The surface covered by the binder lay on the helices of a bacterial sulfurtransferase of the TusA family. Valine, tryptophan and methionine side chains formed a nonpolar patch there, bordered by acidic residues and a group of arginines. The binder was a helical miniprotein of 73 residues. Every structure and binding effect described here was computed, and none was measured.

Target sequence: MESETTATYDAGDMGCGELVVALSRRMRQLPPDAVLELITRDPGSIEDIPAWCRMRGYELTQMDRNSDTRAIHFWIRKR

Starting binder sequence: SPAESNLSADERIALMRRFIIEYFGREVLRRLMRRLSEEDLKREAARVHRVFREYGRANAFVAIDEIIEKYLQ

Predicted complex (target, then binder):
């Protein structure tokens, strides 16, 4: 289970660079080892968010796509 | 494509300038260019290009956001 979510960031319809820049700024505000749940509806996030995690050295612990709502959920541990 | 091509230093600078205009605007570009030495400009453009190649366009904007914070405060 996603047992230890520290914060949730719902990016709405935000996409592309706007999404990843906003995410980067939000993650900076969280303490070490925090787990951020990102909710996004941008299909580009499927590629962009794992790449961002690799770039930052963050752990992408789970990704889940809700086919009914188009929402994509990422759980990301800050290091 | 810019992501996978071997760009000259001038082409890397042009790419970074276009990305800055596209997401951050011309005024931010003017302010940033006033603060970057020729050497800093070349180094940062090379880094943005490498991020673009390795992590994609959206992550290049994250790199630029960091540059803006570093030089413009």
């Amino acid at each position: 289970m996603e047992s230890e979510t520290t914060a949730t960031y719902d990016a709405g319809d935000m996409g592309c660079g706007e999404l990843v820049v906003a995410l980067s700024r939000r993650m900076r505000q969280l303490p070490p080892d925090a787990v951020l749940e990102l909710i996004t509806r941008d299909p580009g996030s499927i590629e962009d968010i794992p790449a961002w995690c690799r770039m930052r050295g963050y752990e992408l612990t789970q990704m889940d796509r809700n086919s009914d709502t188009r929402a994509i959920h990422f759980w990301i541990r800050k290091r | 494509s810019p992501a996978e091509s071997n760009l000259s230093a001038d082409e890397r600078i042009a790419l970074m300038r276009r990305f800055i205009i596209e997401y951050f605007g011309r005024e931010v570009l003017r302010r940033l260019m006033r603060r970057l030495s020729e050497e800093d400009l070349k180094r940062e453009a090379a880094r943005v290009h490498r991020v673009f190649r390795e992590y994609g366009r959206a992550n290049a904007f994250v790199a630029i956001d960091e540059i803006i914070e570093k030089y413009l405060q």

The binder's fourth helix made most of the contacts. Its V62 rested on target V20, V21, S24 and M55, its N59 hydrogen-bonded to the backbone of target D48, and its D65, E66 and E69 formed salt bridges with target R25, R56 and R28, respectively. Binder Y23 and Y55 reached in from the first and third helices. Each mutant was compared with the parent, meaning the best design up to that point.

When V28→A and A63→V were applied to the binder, predicted binding went up. Position 28, on the second helix, made no lasting contact with either side chain. On the fourth helix, V63 reached target M55, which alanine had not. The added nonpolar contact was a likely cause, although neither edit was tried alone. This mutant became the parent.

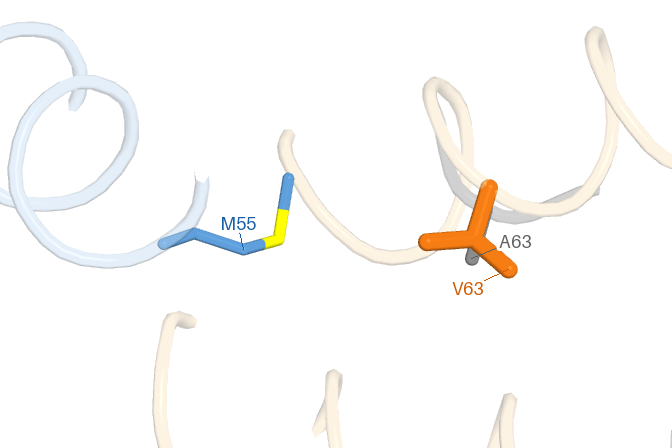
A63→V is shown beside target M55, with the old side chain in gray, the new one in orange and the target in blue. In every panel, a dashed line is a polar contact in that particular model; the discussion ignores those that don't recur across predictions.

The computed call for F61→Q, E66→V and E69→Q was a large loss of binding. In the parent, F61 had covered target G17, and the glutamates had paired with target R56 and R28. The mutant could not be placed reliably on the target and was dropped. It had given up an aromatic ring and negative charge together, so their contributions could not be separated.

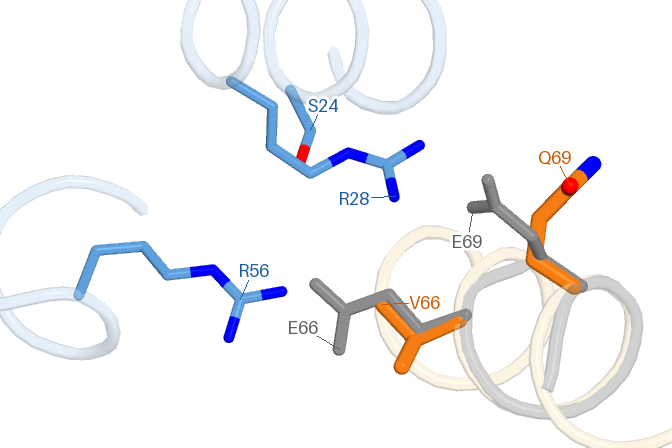
E66→V and E69→Q are overlaid on the parent's pose near target S24, R28 and R56.

The Y23→P, N59→Y and V62→D mutant was predicted to engage the target far less strongly than the parent did. No dependable complex emerged. Aspartate put a charge where valine had met target V20, V21 and M55, and burying a carboxylate is usually costly. Proline may also have distorted the first helix, and tyrosine may have crowded the site beside target D48 and W52.

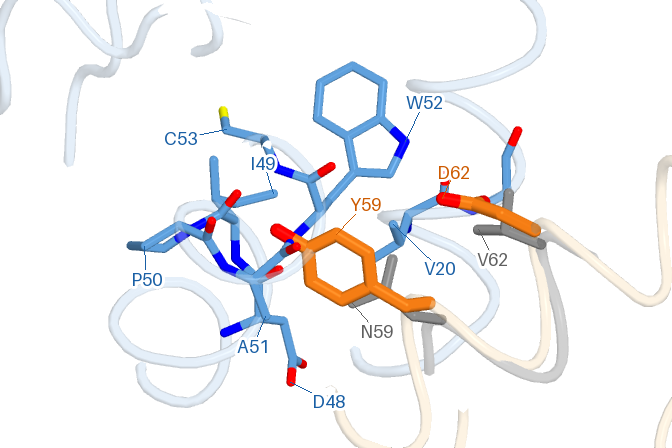
V62→D and N59→Y are overlaid on the parent's pose, with target residues including V20, V21, D48 and W52.

Introducing Y23→V, N59→S and E66→K gave no appreciable shift in predicted binding, and the parent was kept. V23 lost the tyrosine's contacts with target E18 and V21, S59 touched only target M55, and K66 brought positive charge near target R28 and R56. Binder F24 gained a contact with target V21, perhaps in partial compensation, but the contacts did not explain why so much was tolerated.

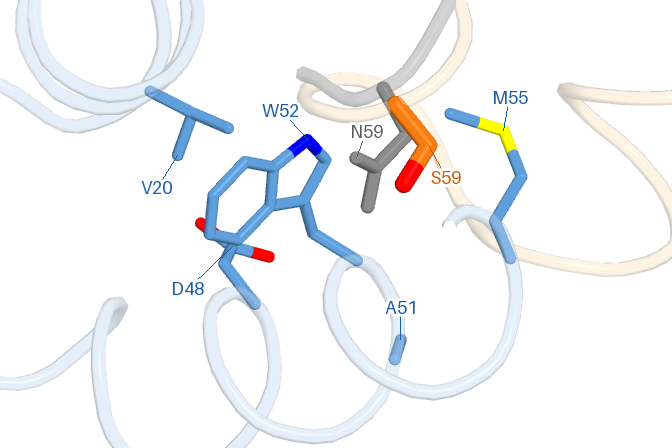
N59→S is shown with target V20, D48, A51, W52 and M55.

After E69→P, the modelled interface was plausibly as stable as before. The salt bridge to target R28 vanished, and proline made no lasting contact in its place. That bridge apparently contributed little, and a proline so near the end of the chain may have disturbed little of the helix. The edit was not carried forward.

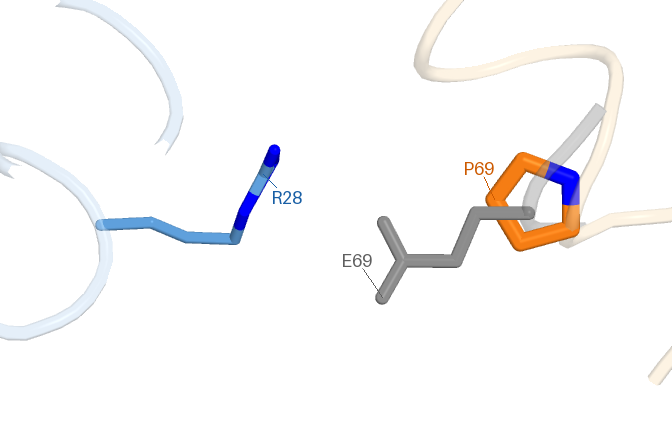
E69→P is shown with target R28.

The predicted interaction between the target and the V62→W, D65→K and E66→Y mutant suffered severely, leaving no trustworthy bound arrangement. Tryptophan may have been too large for the site that valine had occupied. Lysine reversed the charge facing target R25, while tyrosine removed the charge facing target R56. Any of these could have contributed.

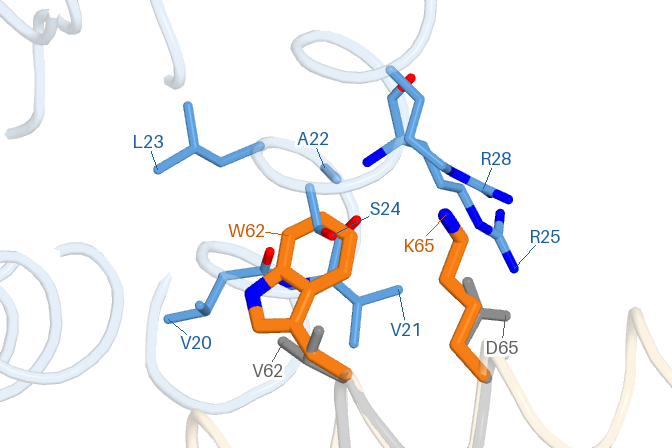
V62→W and D65→K are overlaid on the parent's pose against target V20 through R25 and R28.

When Y23→R was applied alone, predicted binding fell steeply, and the binder's position became uncertain. The tyrosine had lain against target E18 and V21. Arginine might have paired with E18, but it also brought positive charge toward target R25. Since valine had been tolerated here among other edits, the new charge seemed a likelier cause than the missing ring.

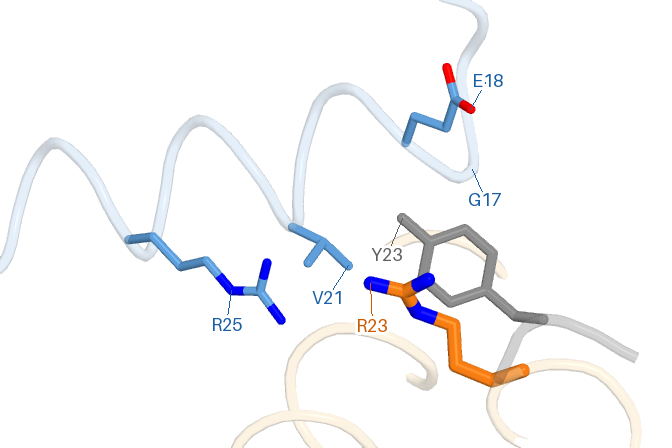
Y23→R is shown with target G17, E18, V21 and R25.

The computed call for Y23→L with D65→S was a large loss. Leucine only grazed target V21. Serine stayed against that valine but could not replace the salt bridge to target R25, which paired with binder E69 instead. Binder V63 also parted from target M55. The lost carboxylate was a reasonable suspect, though this pair of edits could not establish it.

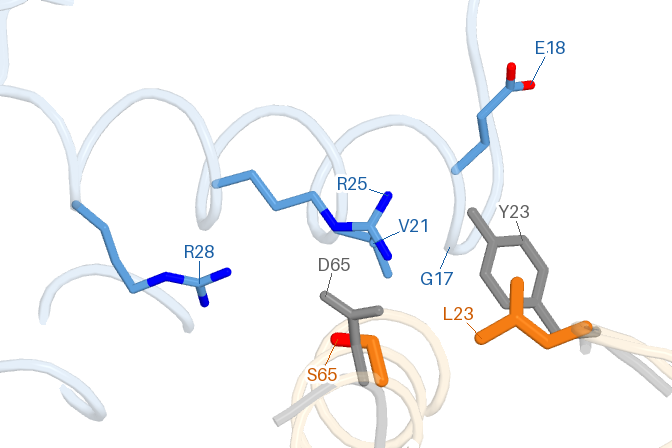
D65→S and Y23→L are shown with target G17, E18, V21, R25 and R28.

The D65→M mutant was predicted to engage the target far more weakly than the parent did. Methionine lay against target V21 and R25 but offered no charge. Binder E69 again took up R25, while binder A58, V62 and V63 lost contact with target D48, S24 and M55, respectively. This single edit suggested that the aspartate's salt bridge helped seat the whole fourth helix, a role that nonpolar contact did not fill.

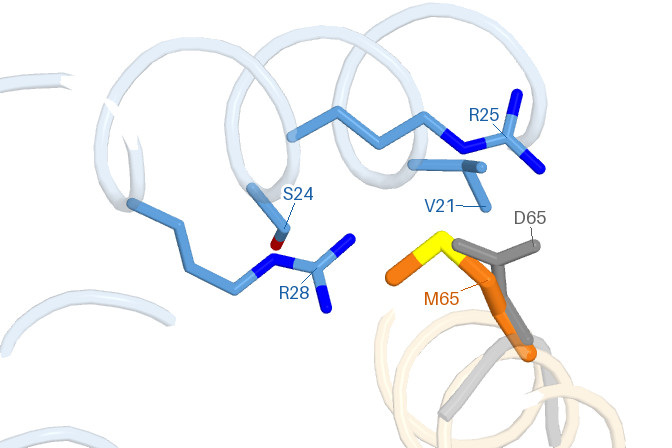
D65→M is shown with target V21, S24, R25 and R28.

Introducing N59→L, V62→I and E66→K brought a steep decline in predicted binding, with no reliable placement on the target. K66 had been tolerated in another combination, which directed suspicion toward the other edits. Leucine could not make the asparagine's hydrogen bond to target D48, and even the modest extra bulk of isoleucine may have fitted poorly against target V20 and M55.

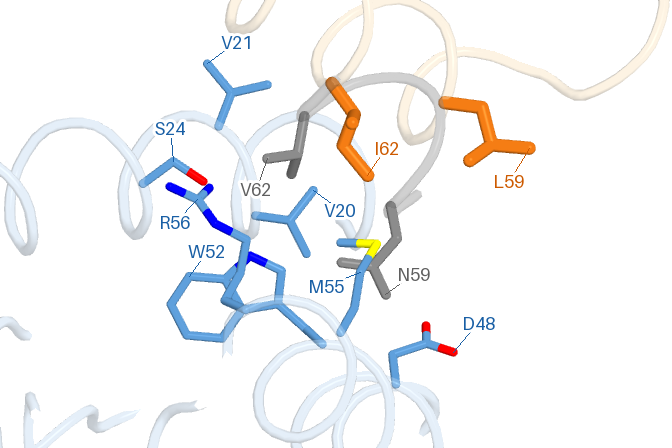
V62→I and N59→L are shown with target residues including V20, D48, W52 and M55.

After N59→M, the modelled interface was plausibly less stable, and the parent stood. Methionine kept the contacts with target W52 and M55 and also lay against V20 and D48. However, the hydrogen bond to the D48 backbone was gone, as was the contact between binder A58 and that residue. In this parent, broader packing apparently did not repay those losses.

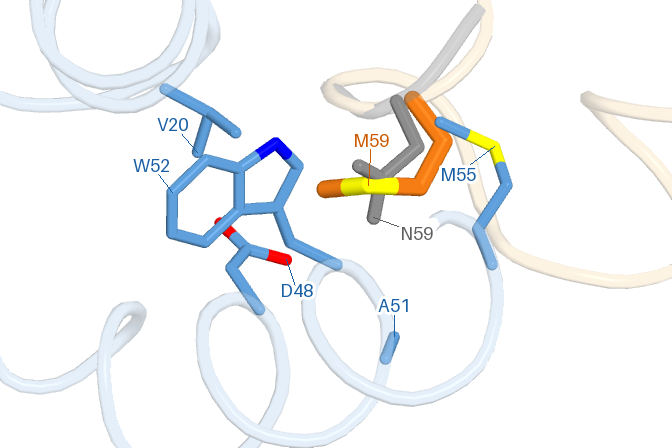
N59→M is shown with target V20, D48, A51, W52 and M55.

The predicted interaction of the Y23→P, E66→L and E69→D mutant with the target suffered greatly, and no credible complex was obtained. Leucine could not pair with target R56, and aspartate shortened the reach toward target R28. Both glutamates had been replaced before without evident cost, however, so disruption of the first helix by proline was a plausible but unproven explanation.

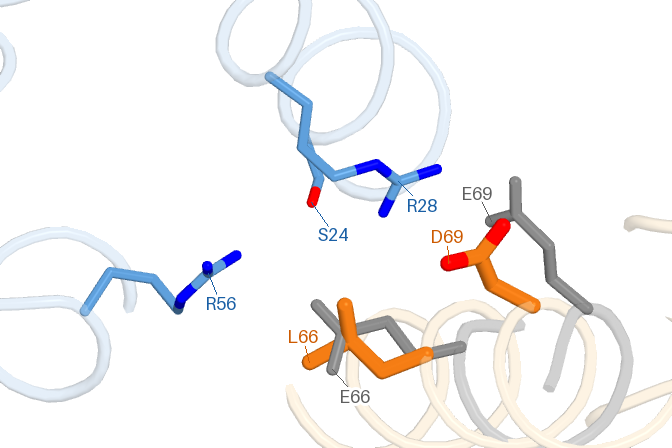
E66→L and E69→D are shown with target S24, R28 and R56.

When Y55→V and V62→R were applied, predicted binding dropped sharply, and the binder found no well-defined seat. The first edit removed a ring that had rested on target A51, R54 and M55. The second put a long, positive side chain over the nonpolar patch of an already arginine-rich surface, where both its size and its charge were probably unfavorable.

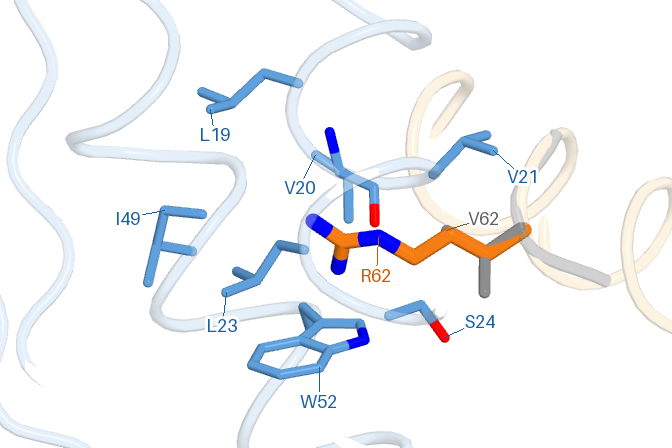
V62→R is overlaid on the parent's pose, with target residues including V20, V21, S24 and W52.

The computed call for A58→E with E69→I was a heavy loss. Alanine had fitted against target V20 and D48. Glutamate added contacts with target C16 and G17, including a hydrogen bond to the G17 backbone, but set its charge beside D48, and binder N59 lost its own hydrogen bond. I69 gave up the bridge to target R28, as proline had done harmlessly, so repulsion or crowding at position 58 seemed the likelier cause.

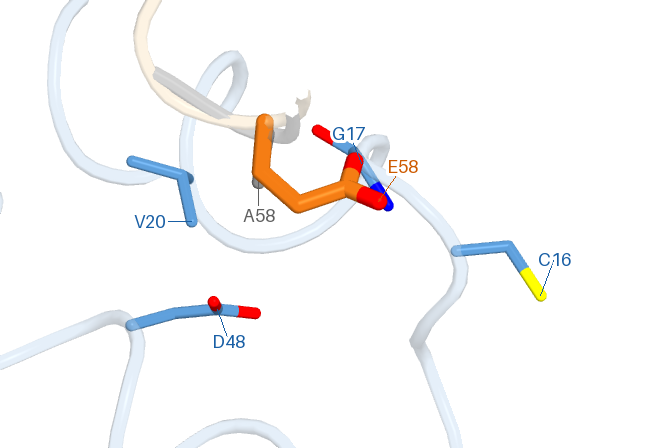
A58→E is shown with target C16, G17, V20 and D48.

The Y23→L, V51→A and N59→M mutant was predicted to engage the target more strongly than the parent did, and all three edits were carried forward. L23 kept contact with target E18, and M59 traded the hydrogen bond for packing across target V20, D48, A51, W52 and M55. On the binder's third helix, A51 only brushed target M55, where valine had pressed against it, and elsewhere binder D65 settled against target R25. Methionine alone had been unfavorable, so its surroundings evidently mattered. The smaller residue at position 51 may have made room for it, but no mutant isolated that effect.

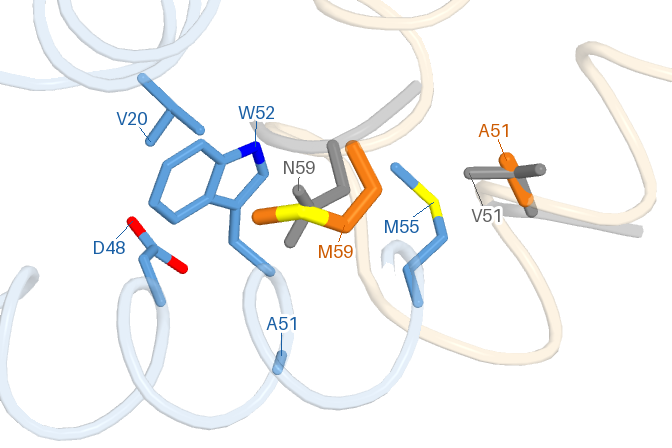
N59→M and V51→A are shown with target V20, D48, A51, W52 and M55.

Introducing E66→D into this new parent improved predicted binding, and the edit was kept. Glutamate had paired with target R56, whereas aspartate paired with both R28 and R56. The charge was unchanged, so the shorter side chain probably held it in a better position between the arginines. The gain came even though binder A58 eased away from target V20, and binder M59 from target A51.

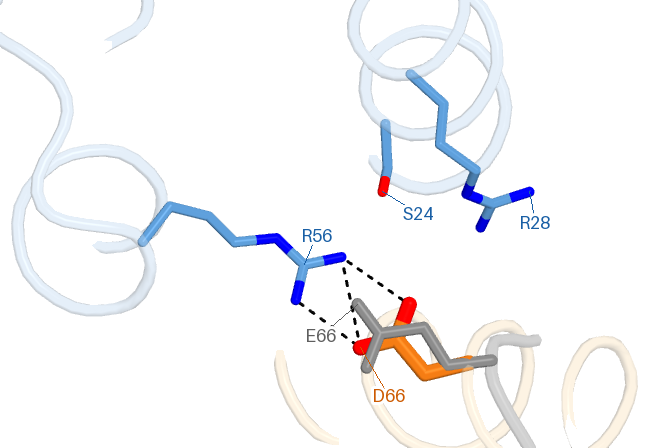
E66→D is shown with target S24, R28 and R56.

After Y55→F, M59→S and V62→D, the modelled interface was plausibly far less stable, and its geometry could not be trusted. Phenylalanine preserved the ring that had met target R54 and M55, but serine removed most of the methionine's nonpolar surface. Aspartate introduced charge where valine had touched target V20, W52 and M55. The center of the binding face had probably become too polar.

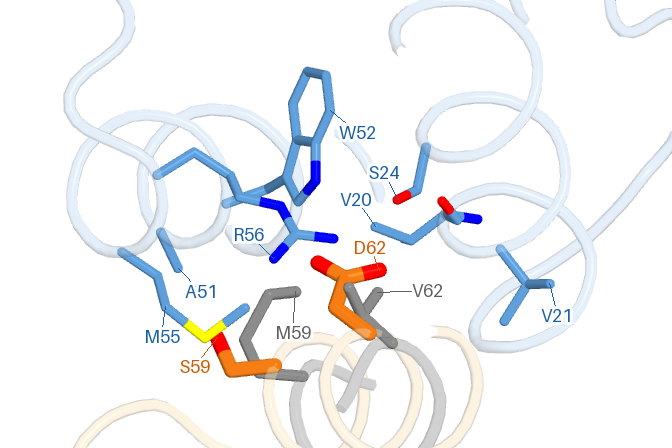
V62→D and M59→S are overlaid on the parent's pose, with target residues including V20, W52 and M55.

The predicted interaction between the target and the F24→I, A58→G and D65→M mutant suffered badly, with no convincing bound structure. D65 had by then been bridging target R25 and R28, and its replacement by methionine had already been costly alone. Removing the F24 ring from target V21 and placing a flexible glycine in the fourth helix may have added to the loss.

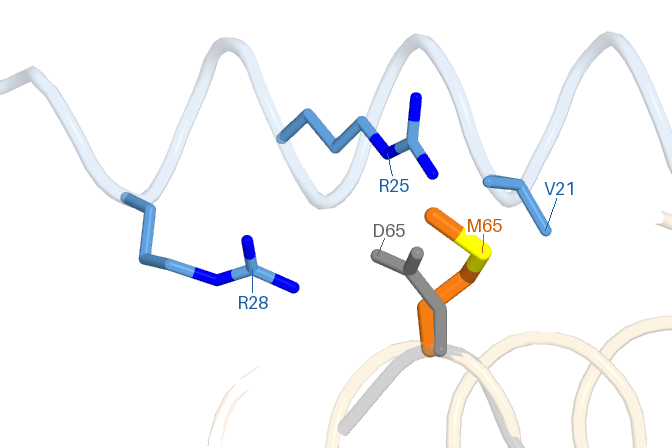
D65→M is overlaid on the parent's pose near target V21, R25 and R28.

The best design was therefore the parent carrying Y23→L, V28→A, V51→A, N59→M, A63→V and E66→D. It was predicted to bind far better than the starting design, and its interface was modelled with confidence.

Final binder sequence: SPAESNLSADERIALMRRFIIELFGREALRRLMRRLSEEDLKREAARVHRAFREYGRAMAFVVIDDIIEKYLQ

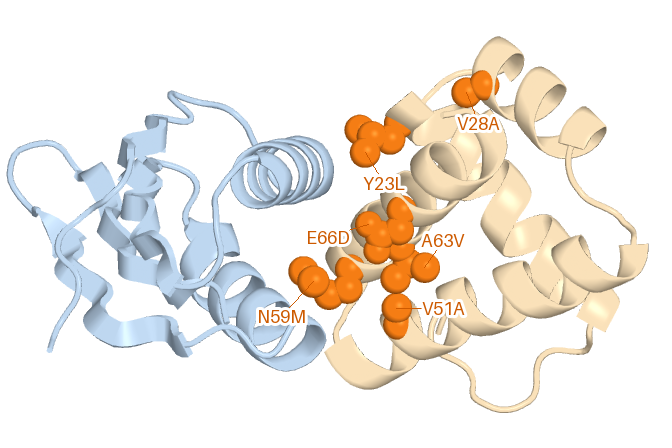
The final complex is shown with the target in pale blue, the binder in pale orange and the side chains that differ from the start as orange spheres.

The predictions favored a binder helix with a closely fitted nonpolar center and an acidic flank. At the center, binder M59 and V62 covered target V20, W52 and M55, with V63 against target M55 and F61 over target G17. Methionine at position 59 was favored only in the company of L23 and A51. Every mutant that replaced V62 fared far worse, although each carried other edits too. On the flank, short carboxylates at binder positions 65 and 66 suited target R25, R28 and R56. D65 appeared the hardest to replace, while E69 was dispensable. Binder L23, F24 and Y55 completed the rim with nonpolar and aromatic contacts.

The predictions argued against removing the charge at binder position 65 and against arginine at position 23. Less directly, they disfavored charge or extra bulk at position 62, proline at position 23, and an acid at position 58 beside target D48.